Biochemist: What surface of the target does this minibinder cover?

Structural biologist: It covers a patch of helices and neighboring loops on a sulfhydryl oxidase from Perkinsus, where aromatic and aliphatic side chains are bordered by charged ones.

Biochemist: The target sequence is: MSASGVFESLKARLKSDEQCVEVSCDDYEVKPTPGIVYPPNRAEIGRAYWRYIHSRAPLVVGDGTSTHHHHRKGAGLPGGRSSTATSSKSRPTEMDWLTSLIEVYPCRHCADGFVDICCEMPPEVSSNDKYTLWWCKAHDAVNSELSKPMFGSRCSAKYLPAMREAARKGLTLDEYDSLIGSK

The 68-residue starting binder, our first reference, is: GEEEKQETMQKGLDMFAKIHDQYRAAKSNPESAEKLKPKLHQLYNISAALARGMSPEKVKELLKEVAK

Here is the predicted structure of the unmutated complex.
């Protein structure tokens, strides 16, 4: 199934399953976590979502395998979580990773809008560089719809090293730029 | 300091990835998958709290509760 066909199928499933027609359709009922005085708003949830995405995309190799190595066998930690535990060919693809991430997003309306973006601009999962740049551009498509500041020309090969380094630190590109301090 | 904040951020991201993988593996059993969604949502809340300045120590405590 083509990437576009995958997202058209997901869109139909989102609309038909527990069809959201009111505020409750946002599935925004993100329950308060103990120790947090107020629930985060949609913008804060979105920033957490983007942090997860951008911290991972530059570091994956297109099959959904984490680039972080599993525990060393001889370190006294036998059988810890290991990428070699995925010797089966049924390991989910990066497309499956992306579609499942959309399915668990707590705002159904937001998820539906993002599926539309994926239909118009299918994900580039063939290499880390293409995937990283695709996410930058997909993020800007959302920013444009929300009238937010855009990455613009930073969604280019020139900025891939910065995006990778930010990802290694778990930072957004803007946070990384602030960290290195030179302006 | 800053190393501890970054380490804590990475722990949250690692836990999200782990539970997200569990969700992907569980999708053929909708009841199992539905039990994992609230954990993923709690991780979004915790990520936001860390961004708002919650101490890394407190964030680690919250992450342990989600892991249960």
């Amino acid at each position: 199934m083509s990437a576009s066909g995958v997202f058209e199928s997901l869109k139909a499933r989102l609309k038909s399953d527990e069809q959201c027609v009111e505020v409750s359709c946002d599935d925004y009922e993100v329950k308060p976590t103990p120790g947090i005085v107020y629930p985060p708003n949609r913008a804060e949830i979105g920033r957490a979502y983007w942090r997860y995405i951008h911290s991972r995309a530059p570091l994956v190799v297109g099959d959904g395998t984490s680039t972080h190595h599993h525990h060393r066998k001889g370190a006294g930690l036998p059988g810890g979580r290991s990428s070699t535990a995925t010797s089966s060919k049924s390991r989910p693809t990066e497309m499956d990773w992306l579609t499942s991430l959309i399915e668990v997003y707590p705002c159904r309306h937001c998820a539906d809008g993002f599926v539309d973006i994926c239909c118009e601009m299918p994900p580039e999962v063939s290499s880390n560089d293409k995937y990283t740049l695709w996410w930058c551009k997909a993020h800007d498509a959302v920013n444009s719809e929300l009238s937010k500041p855009m990455f613009g020309s930073r969604c280019s090969a020139k900025y891939l090293p910065a995006m990778r380094e930010a990802a290694r630190k778990g930072l957004t590109l803007d946070e990384y730029d602030s960290l290195i301090g030179s302006k | 300091g800053e190393e501890e904040k970054q380490e804590t951020m990475q722990k949250g991201l690692d836990m999200f990835a782990k539970i997200h993988d569990q969700y992907r593996a569980a999708k053929s059993n909708p009841e199992s998958a539905e039990k994992l969604k609230p954990k993923l949502h709690q991780l979004y809340n915790i990520s936001a709290a860390l961004a708002r300045g919650m101490s890394p120590e407190k964030v680690k405590e919250l992450l342990k509760e989600v892991a249960k």

How should I read the comparisons?

Structural biologist: Each design is made from the reference, the best so far, and judged against it. All structures and binding effects are model predictions, so experiments might disagree.

Biochemist: What does Q6G do?

Structural biologist: It is disfavored by the calculation. Q6, in the binder's first helix, rests against target K169, whereas glycine keeps no lasting contact. Binder A48 also leaves target P40. Lost packing and glycine's poor helix propensity may both contribute.

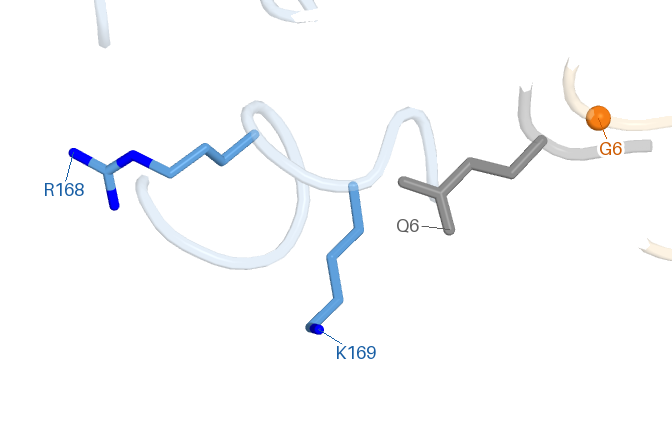
Q6G near target R168 and K169, with the old side chain gray, the new residue orange and target residues blue. The close-ups each come from a single predicted structure, whose polar contacts are dashed; only those that persist from model to model count as bonds in the text.

Biochemist: And R24F+L40I?

Structural biologist: The calculation disfavors the pair. Binder F24 still touches target P92 and S100, but gives up arginine's packing against W97 and salt bridge to D96. Binder K27 loses its bridge there too, while I40 keeps leucine's contact with target V104. The lost charge pairs may matter, though neither mutation is isolated.

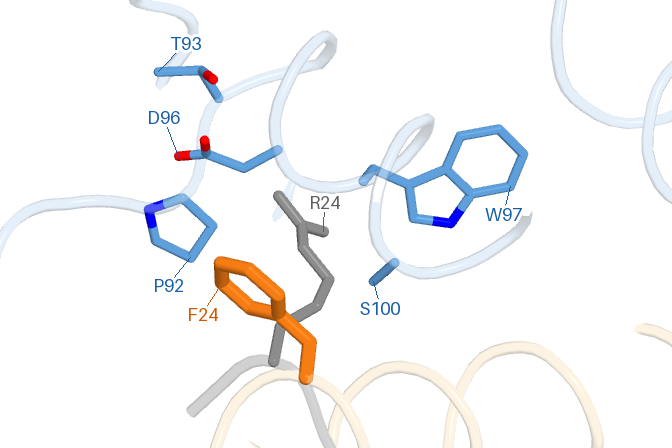
R24F beside target P92, D96, W97 and S100.

Biochemist: How does S47I+A48W fare?

Structural biologist: It comes out disfavored. Binder position 47, in the second helix, only grazes target A48 with either side chain. At binder position 48, alanine sits against target P40, while tryptophan reaches I36, Y38 and E44. The added bulk may fit poorly beside this loop.

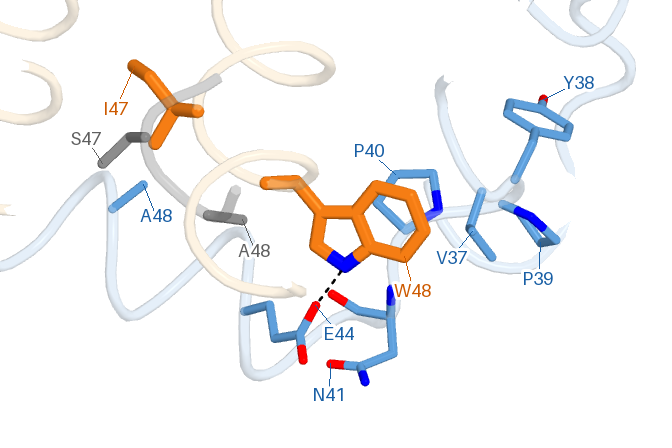
S47I+A48W with target Y38, P40, E44 and A48.

Biochemist: What about R52V+L62V?

Structural biologist: This design is disfavored by the calculation. Binder R52 forms a salt bridge with target E44, which valine cannot replace. V62, in the binder's third helix, meets target T33, but the pose shifts and binder M9 and L13 lose target R51 and Y52, respectively. Either mutation could be responsible.

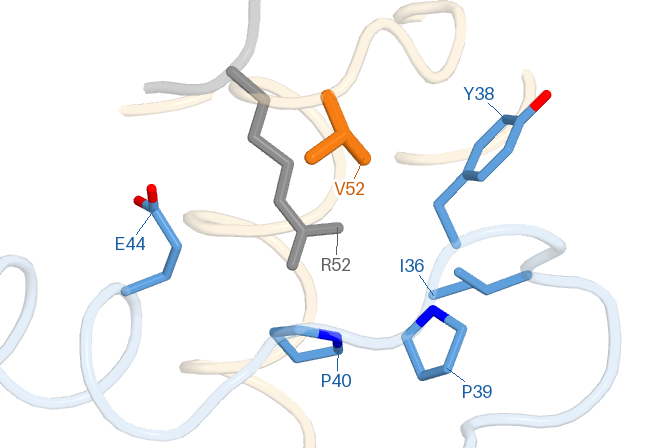
R52V near target I36, P40 and E44.

Biochemist: What happens with Y44D+L62W?

Structural biologist: The calculation favors it, making it the reference. Binder Y44 lies against target A48, Y49 and P106; in the shifted pose, D44 instead hydrogen-bonds to target S24. Binder L62 hardly reaches target P34, whereas W62 packs against V37 and Y38 in that loop. The new ring may compensate for the lost one, but their effects aren't separated.

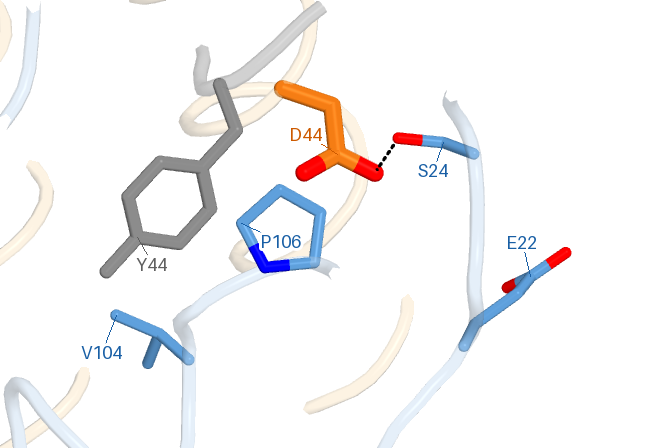
Y44D near target S24, V104 and P106, with the old binder laid onto the new pose.

Biochemist: From there, what does D44F do?

Structural biologist: It is disfavored, so D44 stays. Phenylalanine trades the bond to target S24 for packing against Y49, Y105 and P106. The binder shifts, however: its H20 loses a hydrogen bond to target S100, and its L43 and A51 leave target V104 and E44. Those losses may outweigh the local gain.

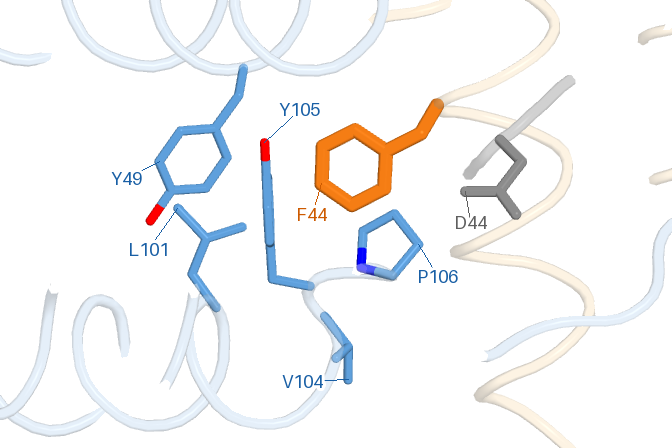
D44F among target Y49, Y105 and P106, with the old binder superimposed on the new pose.

Biochemist: And R24I+P38D?

Structural biologist: That pair is favored by the calculation and carried forward. Binder I24 keeps contact with target W97 and S100, adds P92, and removes a positive charge near target R56. Binder D38 merely brushes target K31. As the pose adjusts, binder Y23 gains a hydrogen bond to target E103. Nonpolar packing with less repulsion is a plausible reason, although replacing a helical proline could also help.

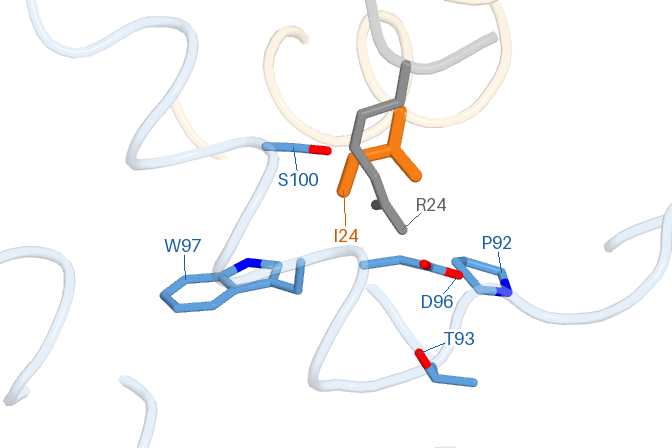
R24I beside target P92, W97 and S100.

Biochemist: How does F16L+I24V compare?

Structural biologist: The calculation strongly disfavors it. Binder L16 retains phenylalanine's partners, target Y49 and Y52, but V24 no longer reaches target S100. The pose moves, and binder H41 loses target P106. Shrinking two side chains probably leaves this surface less well filled.

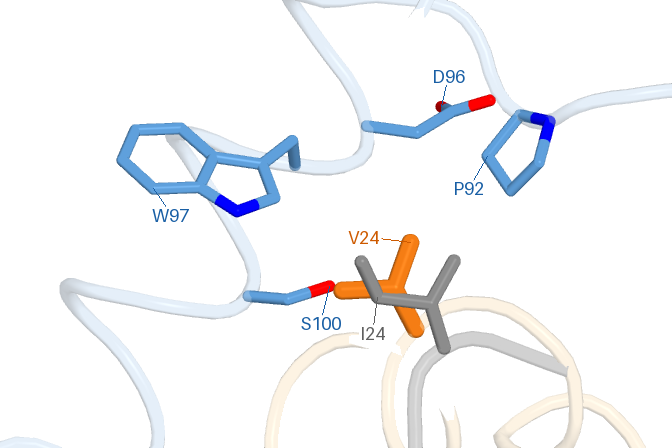
I24V with target P92, W97 and S100.

Biochemist: What about M9D+W62L?

Structural biologist: It is heavily disfavored. The binder adopts a different pose, losing the packing of its M9 against target R51 and its W62 against target G35. Binder D9 pairs with target R56 and touches W97, but also approaches negatively charged E94. A new salt bridge apparently cannot make up for the lost packing.

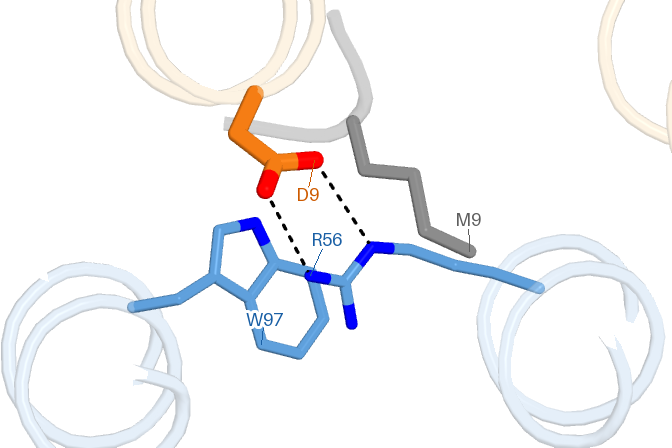
M9D near target R56 and W97, with the old binder laid onto the new pose.

Biochemist: What does H41W change?

Structural biologist: The calculation is essentially indifferent, and the reference keeps histidine. Both rings touch target V30 and P106 and hydrogen-bond to the V104 backbone, consistent with each offering a ring NH. Elsewhere, binder R52 loses its salt bridge to target E44, while binder A51 and W62 gain packing.

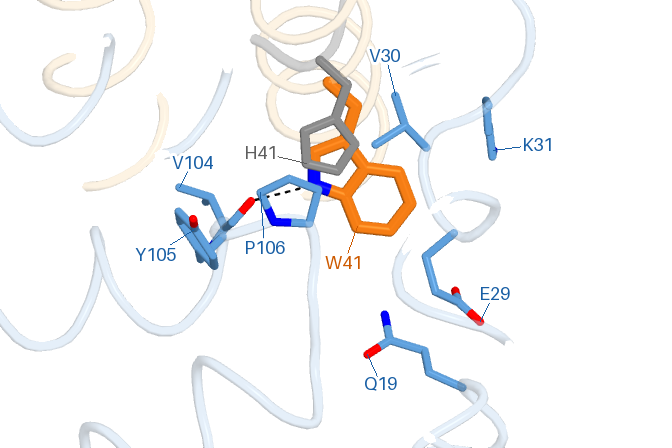
H41W beside target V30, V104 and P106.

Biochemist: And Q10F+H41V?

Structural biologist: This combination is disfavored. Binder position 10 has no stable target contact before or after. Valine's side chain cannot make histidine's bond to the target V104 backbone, and in a different pose it lies against target P40, E44 and I45. That bond may help position the binder.

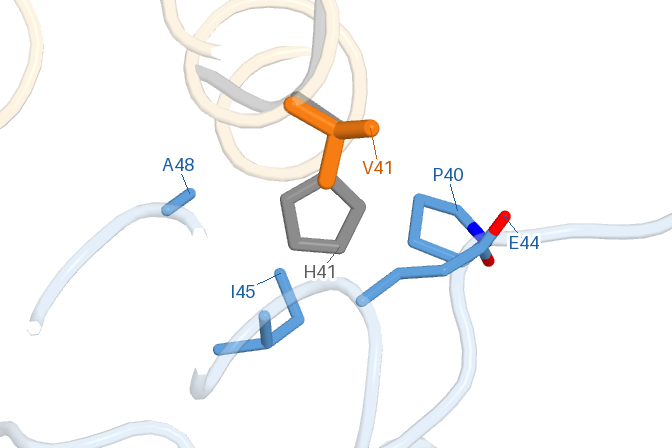
H41V near target P40, E44 and I45, with the old binder overlaid on the new pose.

Biochemist: What does D44F do in the current reference?

Structural biologist: Here it is favored by the calculation and joins the reference. Binder D44 now sits against target I45 and Y49, hydrogen-bonding to the latter. Phenylalanine keeps both neighbors and adds target V104, Y105 and P106. Binder Q6 and Q10 gain hydrogen bonds to target R51, though some contacts go, including binder H41 with target P106. The same mutation is disfavored without R24I+P38D, so that pair may set a pose that accommodates the ring.

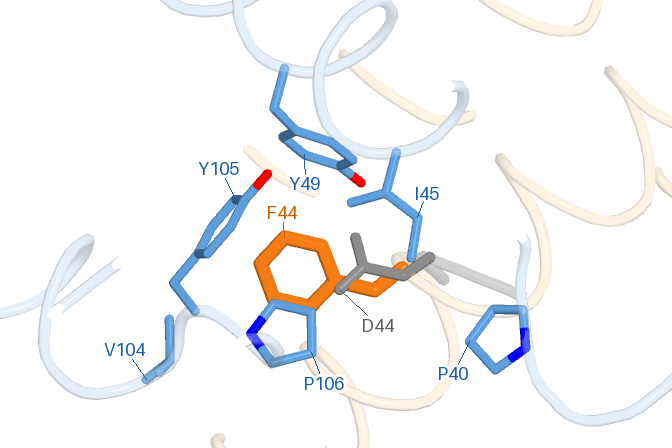
D44F among target I45, Y49, V104, Y105 and P106.

Biochemist: How does I24N+W62A fare?

Structural biologist: The calculation disfavors it. Binder I24 touches target P92, D96, W97 and S100, but polar asparagine keeps only P92. Binder W62 covers target T33 and P34, while alanine scarcely reaches P34. The pose shifts and both new hydrogen bonds to target R51 disappear. Reduced packing at either site could explain this.

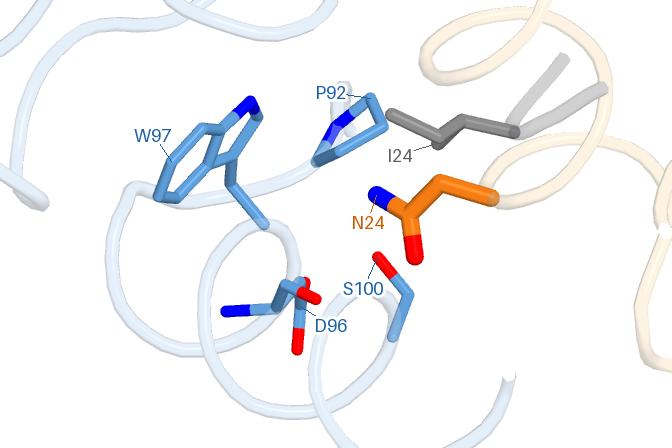
I24N beside target P92, D96, W97 and S100.

Biochemist: What about H41W with F44 present in the binder?

Structural biologist: Now it is strongly disfavored. Tryptophan preserves the bond to the target V104 backbone, but packs against P106 instead of V30 and V104. Binder N45 loses its hydrogen bond to target T33, and binder M9 leaves target A48. Nearby F44 may leave less room for a larger ring, though the contacts don't fully explain so large an effect.

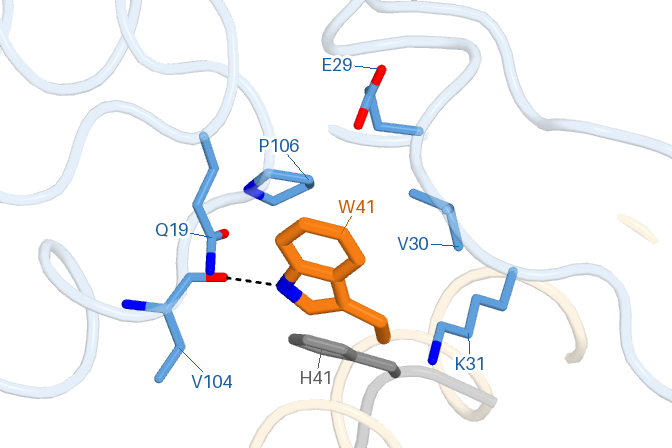
H41W with target V30, K31, V104 and P106.

Biochemist: And S47N+A49L?

Structural biologist: The calculation disfavors it by a wide margin. Binder position 47 remains at the fringe of contact, while L49 keeps alanine's partner, target I36, and adds P40. The pose shifts, separating binder Q10 from target R51 and binder L13 from target Y49. Leucine may act as a wedge, or asparagine may weaken the helix.

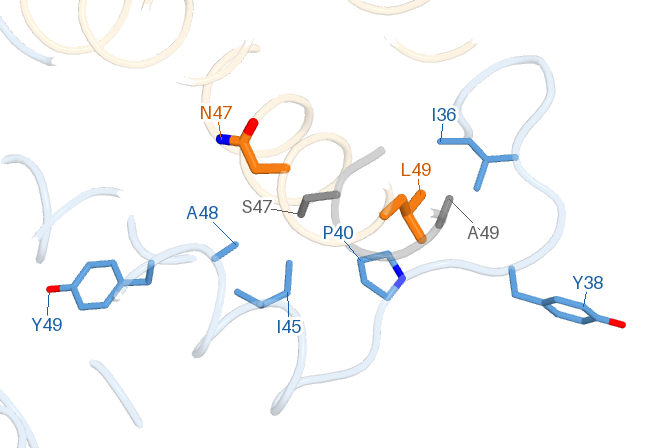
S47N+A49L near target I36, P40, A48 and Y49.

Biochemist: Which design is best overall?

Structural biologist: The one carrying R24I+P38D+Y44F+L62W, which the calculation strongly favors over the start. Its interface is confidently predicted, and its sequence is: GEEEKQETMQKGLDMFAKIHDQYIAAKSNPESAEKLKDKLHQLFNISAALARGMSPEKVKEWLKEVAK

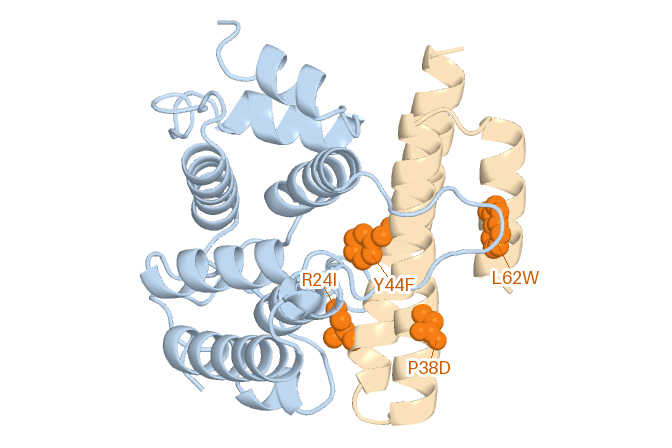
The final complex, with the target pale blue, the binder pale orange and side chains that differ from the start as orange spheres.

Biochemist: So what does this target want from a binder?

Structural biologist: The predictions favor a nonpolar core positioned by hydrogen bonds. On the binder's first helix, aromatic F16 covers target Y49, Y52 and L101, H20 bonds to target Y52, W97 and S100, and aliphatic I24 fits beside target P92 and W97. On the second, H41 bonds to the target V104 backbone, and F44 fills the patch between target I45 and P106, although it beats aspartate only with R24I+P38D present. Around the edge, binder Q6 and Q10 offer amides to target R51, and binder W62 lays a broad ring on target T33 and P34. Support for binder F16, I24 and W62 comes from paired mutations, and for H20 from contacts alone.

The predictions argue against glycine at binder position 6 and tryptophan at 41 alongside F44. With less certainty about individual mutations, they also disfavor trimming the side chains at 16, 24 and 62, putting aspartate at 9 or valine at 41 or 52, and adding bulk at 47 to 49.